# Substitutions in a nanobody directed at glucose-inhibited division protein B

A glutamate projects from a helix at the centre of this site on the target, glucose-inhibited division protein B from Actinomycetota. Leucines and alanines lie to one side of it, and a strand bearing two more acidic residues lies to the other. All structures and binding outcomes described here were computed rather than measured.

Target sequence: MRPSLGEVLDQLERSRHLGFLGDGPVGDHAAHALELLGAALRVGGGTVLDLGSGGGVPGLLALLEPAWTRVVLVDRSQRRCAFLRSCVAELGVGDLVDVVVGEAEIVARRDELRERADCVVARSFGPAAATVECAAPLVRVGGLVIVSDPPTGRSWPEDGLTALGLSELEHDGHTKLSIFEKTTPTDERFPRRAGVPARKPLWS

Starting nanobody: QVQLQESGGGLVQAGGSLRLSCAASGSVSSLYVVTWYRQAPGKQREWVATMTFSDIILYASSVEGRFTLSRDNAKNTVYLQMNSLKPEDTAVYYCNLVTRRGEYWGQGTQVTVSS

Here is the predicted structure of the unmutated complex.
């Protein structure tokens, strides 16, 4: 029913060969994905949405955990989404996975997706403010947004997060993840129209 | 809050072995992912090995066959057994723990492998 780790890693090798993942070993990509998804399990399971899924990281790794009953892979590229659909078919997980092609700002306004996910994860999606502006509207109140950070971390101004309905969760030590709780619904003006969050981020 | 303490580092000759421990204190539930990283002076932090709460284990190719992850859930401790050590394994080793409560890092433990 669910794929093995090896079967998922084989898809990541295909992804790297096609140029949809960075060059490094696929084990490195998988390890980081499992860390993001481990934090995501704080919500207890349900629907995880991978925003800007690209070559399938972290989203395909979610298939290894039965607590995720639905995985949504979002990417703007037709080519990457065609690849993702081929992975889903080859892994035999079509009943668990939706592949959604589209700009994040447009996808986040669809009634069936807005404020529906238990957790939204994003790795290497874009500028920090743009990433959470696009992610916050997709997650339900009480859910989580989890993003990868560079080793030096990022600044997350409280007033910017509050405007999106997010609150940063505290953690110890040197972070490579930022974790946000969705505390209120995201204001209907967000996300702004496609392209604007990246070009004019709400903060630097 | 969860605190992590690495231990077991030290000086060892090439070919030798060390066992690193990563002990978690505080309220740690059963659902976590443990990763060991290492960082040599002037270099980027390098992934070494990861173990998930469902006991899926991944190793970097540079250490596979020589390093072994294990855990003792009763003690909230993860072990990295390092065999056949080489001078290029010299680094500060960091334990990273991702739990339902958040992400945590230890302070690191120095491993030095002399030739």
């Amino acid at each position: 029913m669910r794929p093995s780790l090896g079967e998922v890693l084989d898809q990541l090798e295909r992804s790297r060969h096609l140029g949809f993942l960075g060059d490094g070993p696929v084990g490195d990509h998988a390890a980081h994905a499992l860390e993001l998804l481990g934090a995501a399990l704080r919500v207890g399971g349900g629907t995880v949405l991978d925003l800007g899924s690209g070559g399938g990281v972290p989203g395909l790794l979610a298939l290894l955990e039965p607590a995720w009953t639905r995985v949504v892979l979002v990417d703007r590229s037709q080519r990457r989404c065609a690849f993702l659909r081929s992975c889903v078919a080859e892994l035999g997980v079509g009943d668990l996975v939706d592949v959604v092609v589209g700009e994040a700002e447009i996808v986040a306004r669809r009634d069936e997706l807005r404020e529906r996910a238990d957790c939204v994860v994003a790795r290497s999606f874009g500028p920090a403010a743009a990433t959470v502006e696009c992610a916050a509207p997709l997650v339900r109140v009480g859910g989580l947004v989890i993003v990868s950070d560079p080793p030096t971390g990022r600044s997350w101004p409280e007033d910017g997060l509050t405007a999106l309905g997010l609150s940063e969760l505290e953690h110890d030590g040197h972070t490579k993840l930022s974790i946000f709780e969705k505390t209120t619904p995201t204001d209907e003006r967000f996300p702004r129209r496609a392209g604007v969050p990246a070009r004019k981020p709400l903060w630097s | 809050q969860v605190q992590l303490q690495e231990s077991g580092g030290g000086l060892v000759q090439a070919g030798g072995s060390l066992r690193l421990s990563c002990a978690a204190s505080g309220s740690v539930s059963s659902l976590y992912v443990v990763t060991w990283y290492r960082q040599a002076p002037g270099k980027q932090r390098e992934w070494v090995a990861t173990m998930t709460f469902s006991d899926i284990i991944l190793y970097a190719s540079s250490v596979e066959g020589r390093f072994t992850l294990s855990r003792d859930n009763a003690k909230n401790t993860v072990y990295l057994q390092m065999n056949s050590l080489k001078p290029e394994d010299t680094a500060v080793y960091y334990c990273n723990l991702v739990t339902r409560r958040g992400e945590y890092w230890g302070q690191g433990t120095q491993v030095t492998v002399s030739s």

Residues are numbered sequentially along each chain, without an antibody numbering scheme. The starting nanobody served as the first lead.

## 1. S29P, V98P and E103L

For predicted binding, S29P, V98P and E103L were together neutral. Binder position 29, in CDR1, had no steady contact with either residue. In CDR3, Pro98 kept valine's packing on target Gly38 and Ala39 but not Glu35. Leu103 exchanged contacts with target residues 175–177 for Glu170 and Ile179, so gains and losses may have cancelled.

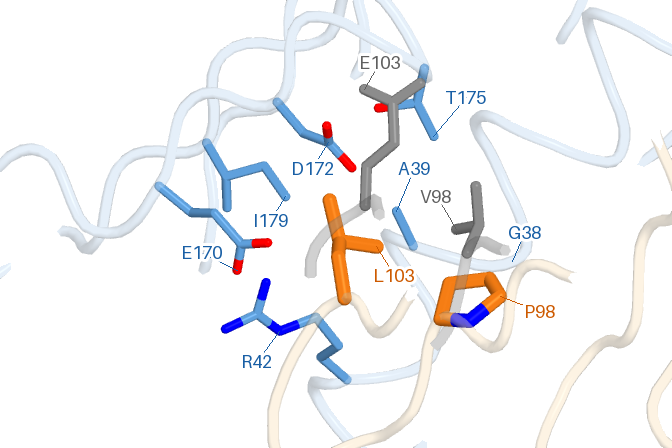
E103L and V98P near target Gly38, Ala39, Glu170 and Ile179, with old side chains gray, new ones orange and target residues blue. Dashes in these pictures mark polar contacts in a single prediction; the text counts only contacts that most of the models share.

## 2. V98R

The V98R variant's predicted engagement with the target faded. Binder Val98 had rested against target Glu35, Gly38 and Ala39, and with arginine no reliable pose emerged. The longer side chain may have been difficult to accommodate in this background, despite the nearby acid.

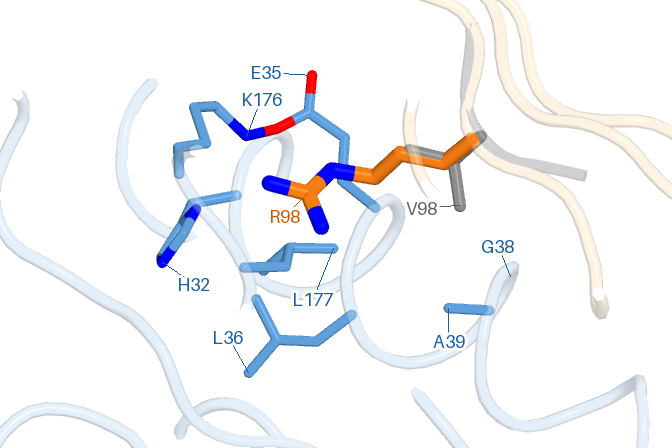
V98R laid onto the earlier design's pose, near target Glu35, Gly38 and Ala39.

## 3. R100W

R100W was read as a probable loss in predicted affinity. Arg100, in CDR3, had lain against target Arg42 and hydrogen-bonded to it through the binder backbone. The variant could not be placed with confidence, perhaps because a rigid indole fitted less readily than a flexible chain.

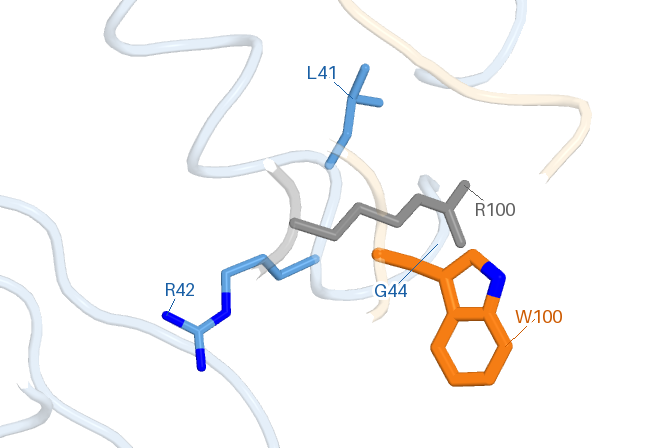
R100W beside target Leu41, Arg42 and Gly44.

## 4. F53G, L58F and R100K

Prediction placed F53G, L58F and R100K together below the current lead. In CDR2, Phe53 had covered target Leu41 and Glu65, while Leu58 had met target Leu5, Leu9 and Ala30. One substitution removed a ring, another added one, and the third changed the basic residue beside target Arg42. No dependable pose resulted, and their effects could not be separated.

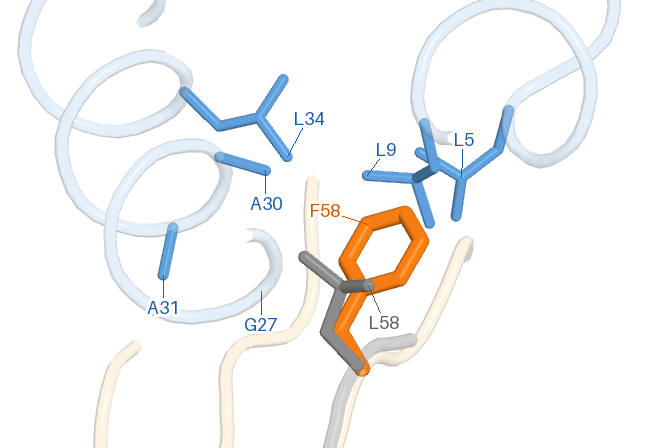
L58F laid onto the earlier design's pose, near target Leu5, Leu9 and Ala30.

## 5. F53R

As far as modelled binding went, F53R was detrimental. The binder's phenyl ring had contacted target Leu41 and Glu65, whereas arginine left the pose uncertain. A long, charged chain may have suited the leucine too poorly for the neighbouring glutamate to compensate.

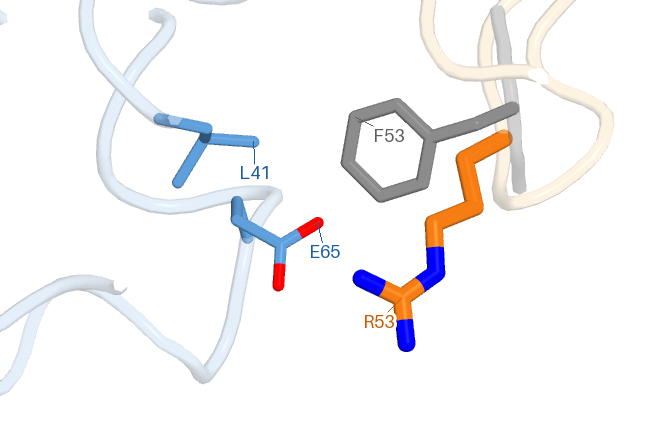
F53R beside target Leu41 and Glu65.

## 6. T35K

With T35K, predicted engagement remained about steady. Thr35, in CDR1, had hydrogen-bonded to target Glu35, but lysine only grazed that residue and Thr175, forming no salt bridge. The pose shifted, and binder Arg45 gained contact with target His174 while binder Val33 left the helix. The starting design remained the current lead.

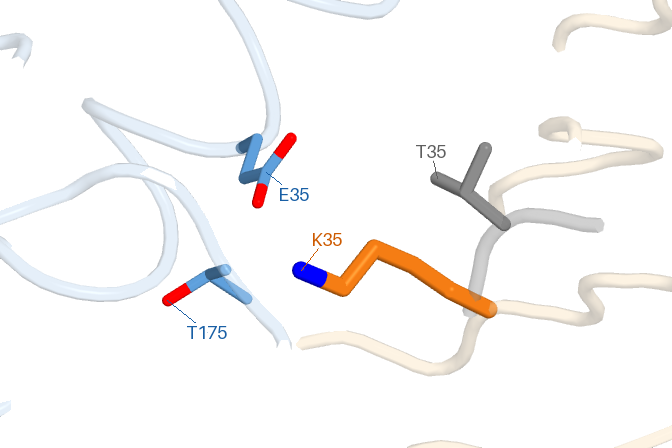
T35K near target Glu35 and Thr175.

## 7. V28I, V33L and V98R

V28I, V33L and V98R together gave a large gain in predicted affinity and became the current lead. In CDR1, position 28 still made no steady contact, and Leu33 retained valine's packing on target Leu34 and Glu35. Binder Arg98 formed a salt bridge with target Glu35 while lying against Gly38 and Ala39. Binder Tyr32 also engaged target Leu41 and Arg42, although the hydrogen bond from binder Thr35 was lost.

Since V98R alone had been unfavorable, the gain depended on at least one CDR1 substitution. The larger Leu33 may have reseated the binder so that arginine fitted, but no variant isolated its contribution.

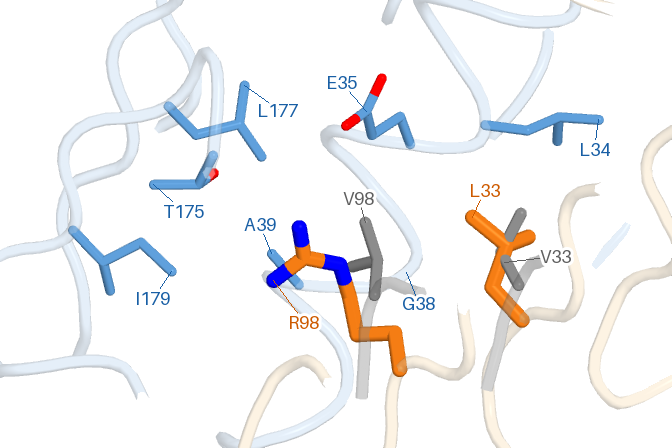
V98R and V33L against target Leu34, Glu35, Gly38 and Ala39.

## 8. Y32L

Modelling placed Y32L above the current lead, and it was carried forward. This CDR1 leucine preserved tyrosine's packing on target Leu41 and Arg42 while giving up a hydrogen bond to the Leu41 backbone. Nonpolar fit therefore seemed to matter more here than the hydroxyl group.

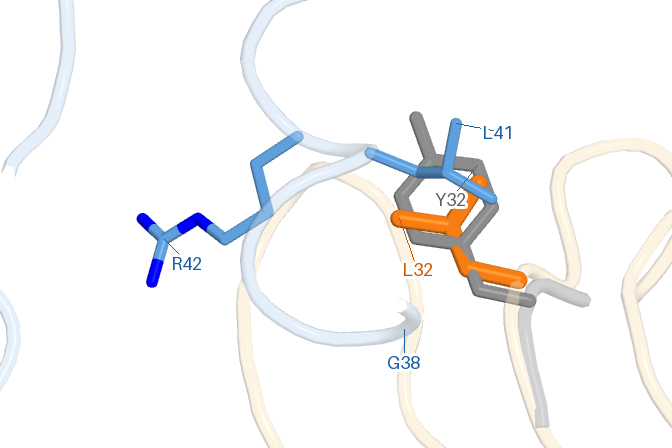
Y32L near target Gly38, Leu41 and Arg42.

## 9. E103A

For predicted binding, E103A was beneficial, and it joined the current lead. Binder Glu103 had by now come to hydrogen-bond with target Thr175, but sat close to the similarly charged Glu170 and Asp172. Alanine scarcely reached either acid, suggesting that relief from repulsion outweighed the lost bond. Binder framework residue Trp105 also gained a hydrogen bond to target Asp172.

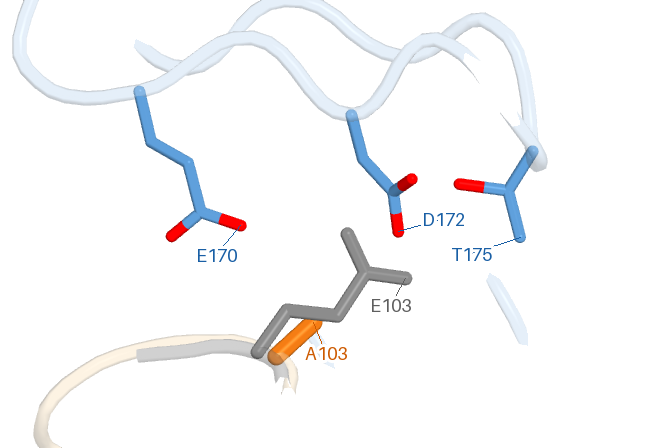
E103A near target Glu170, Asp172 and Thr175.

## 10. L32I

The L32I variant's computed engagement weakened. Binder Leu32 had packed against target Leu41 and Arg42, whereas isoleucine met Gly38 and Leu41. CDR2 also lost hydrogen bonds to target Glu65 and a contact with Leu34. The isomers differ in where they branch, so branching next to the backbone may have disturbed the binder's seating.

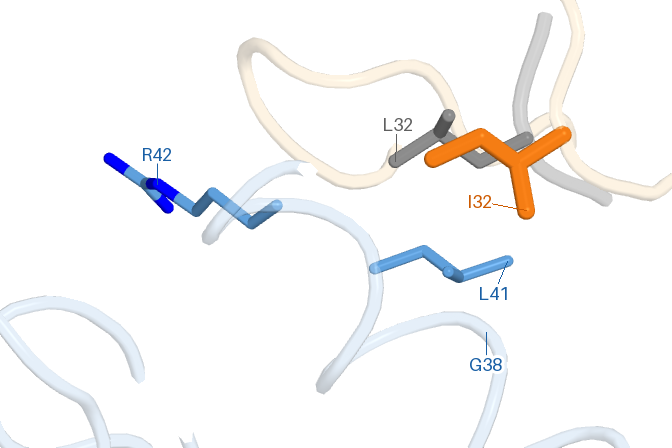
L32I against target Gly38, Leu41 and Arg42.

## 11. F53N, R100Q and R101E

F53N, R100Q and R101E probably made no real difference to predicted affinity and were not retained. Binder Asn53 only brushed target Leu41, where phenylalanine had packed. Binder Gln100 lost arginine's hydrogen bond to the Leu41 backbone but kept its own backbone bond to target Arg42, and position 101 remained peripheral. Neither the ring nor the two positive charges appeared essential in this combination.

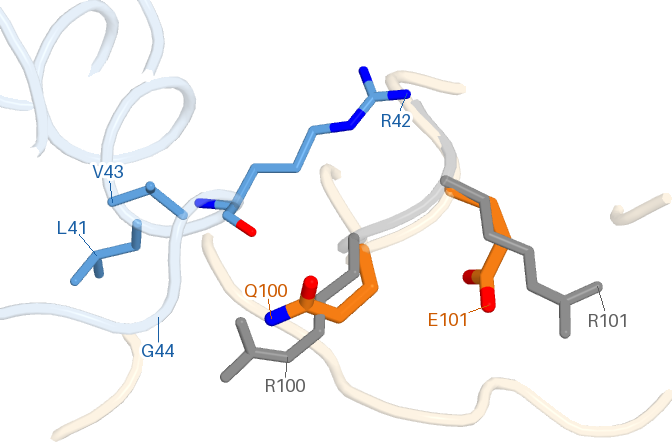
R100Q and R101E beside target Leu41, Arg42, Val43 and Gly44.

## 12. A103S

Prediction placed A103S level with the current lead, which kept alanine. Binder Ser103 hydrogen-bonded to target Asp172 and, through its backbone, to Glu170, both of which alanine had hardly reached. The added bonds brought no evident advantage, consistent with charge removal having been the main benefit here.

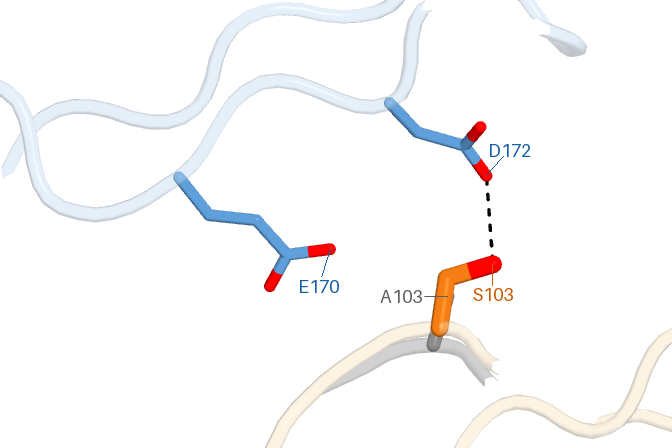
A103S beside target Glu170 and Asp172.

## 13. I56P, I57F and A103L

In terms of modelled binding, I56P, I57F and A103L were jointly detrimental. In CDR2, Ile56 had spanned target Leu5 and Leu64, but proline reached only Leu5. Binder position 57 stayed marginal, and Leu103 settled against target Asp172. CDR2 lost hydrogen bonds to target Glu65, making distortion of that loop a plausible but unisolated cause.

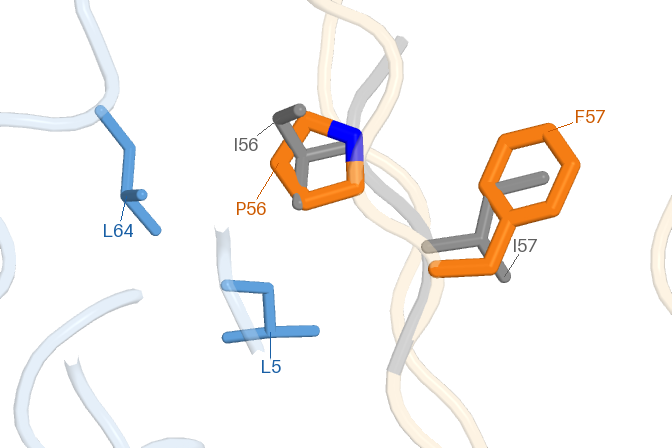
I56P and I57F near target Leu5 and Leu64.

## 14. I56F

With I56F, predicted engagement declined. Binder Phe56 retained isoleucine's contact with target Leu64 but lost Leu5, and binder Leu32 and Leu33 each lost a helix contact. Both replacements tried at position 56 thus reached only one of the two leucines, suggesting that isoleucine's shape suited the space between them.

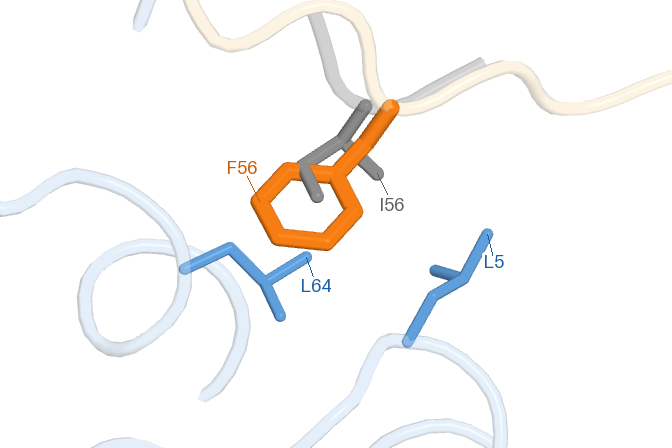
I56F near target Leu5 and Leu64.

## 15. F53H, L58I and R98V

F53H, L58I and R98V left predicted affinity probably unchanged and were not carried forward. Binder His53 kept the packing on target Leu41 and added a hydrogen bond to Glu65. Binder Ile58 stayed on target Leu5 but exchanged Ala30 and Ala31 for Leu9 and Gly27. Binder Arg98 had by this stage paired with target Glu170 and Asp172, and valine gave up both salt bridges. The contacts did not explain why this cost so little, although the other substitutions may have compensated.

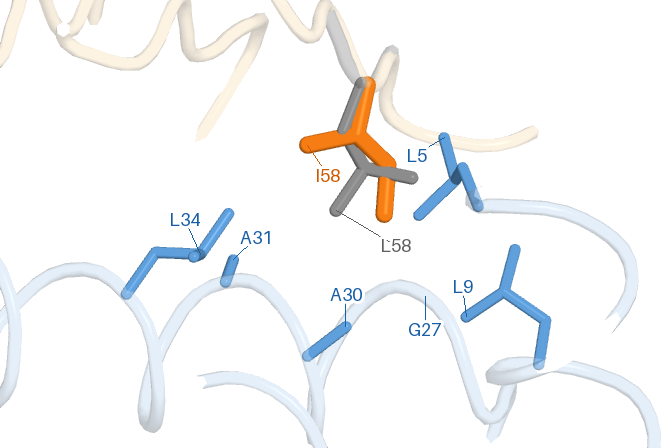
L58I near target Leu5, Leu9, Gly27, Ala30 and Ala31.

## The resulting design and its site

The best design was variant 9, carrying V28I, Y32L, V33L, V98R and E103A. Its predicted binding was far better than that of the starting nanobody, and its interface was modelled with confidence.

Final nanobody: QVQLQESGGGLVQAGGSLRLSCAASGSISSLLLVTWYRQAPGKQREWVATMTFSDIILYASSVEGRFTLSRDNAKNTVYLQMNSLKPEDTAVYYCNLRTRRGAYWGQGTQVTVSS

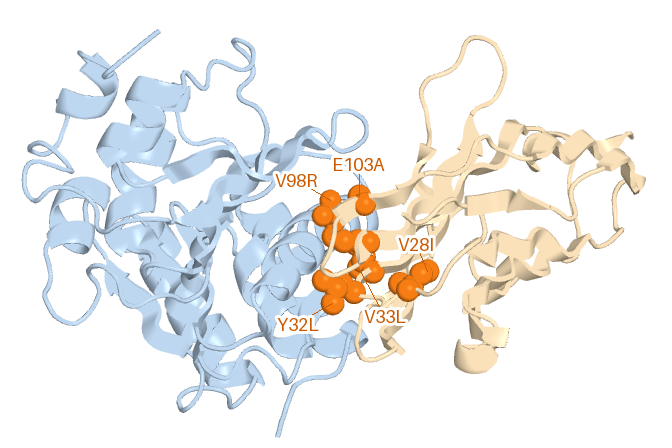
The whole final complex, with the target pale blue, the binder pale orange and side chains that differ from the start shown as orange spheres.

The predictions favored well-shaped aliphatic side chains against the target's helices: binder Leu32 on Leu41 and Arg42, Leu33 on Leu34 and Glu35, and Ile56 between Leu5 and Leu64. Binder Leu58 and Trp47 extended this surface over target Ala31. Hydrogen bonds ran from binder Tyr37 to Glu35, Thr52 and Ser54 to Glu65, Arg45 to His174, and Trp105 to Asp172, although these binder residues were never varied.

Beside target Glu170 and Asp172, the predictions favored a small, uncharged residue at binder position 103. Binder Arg98 complemented these acids, but was favored only alongside the CDR1 substitutions and could be replaced in one combination. The single substitutions predicted to weaken binding, and so best avoided, were Ile32, Arg53, Phe56, Trp100 and, in the unaltered starting design, Arg98.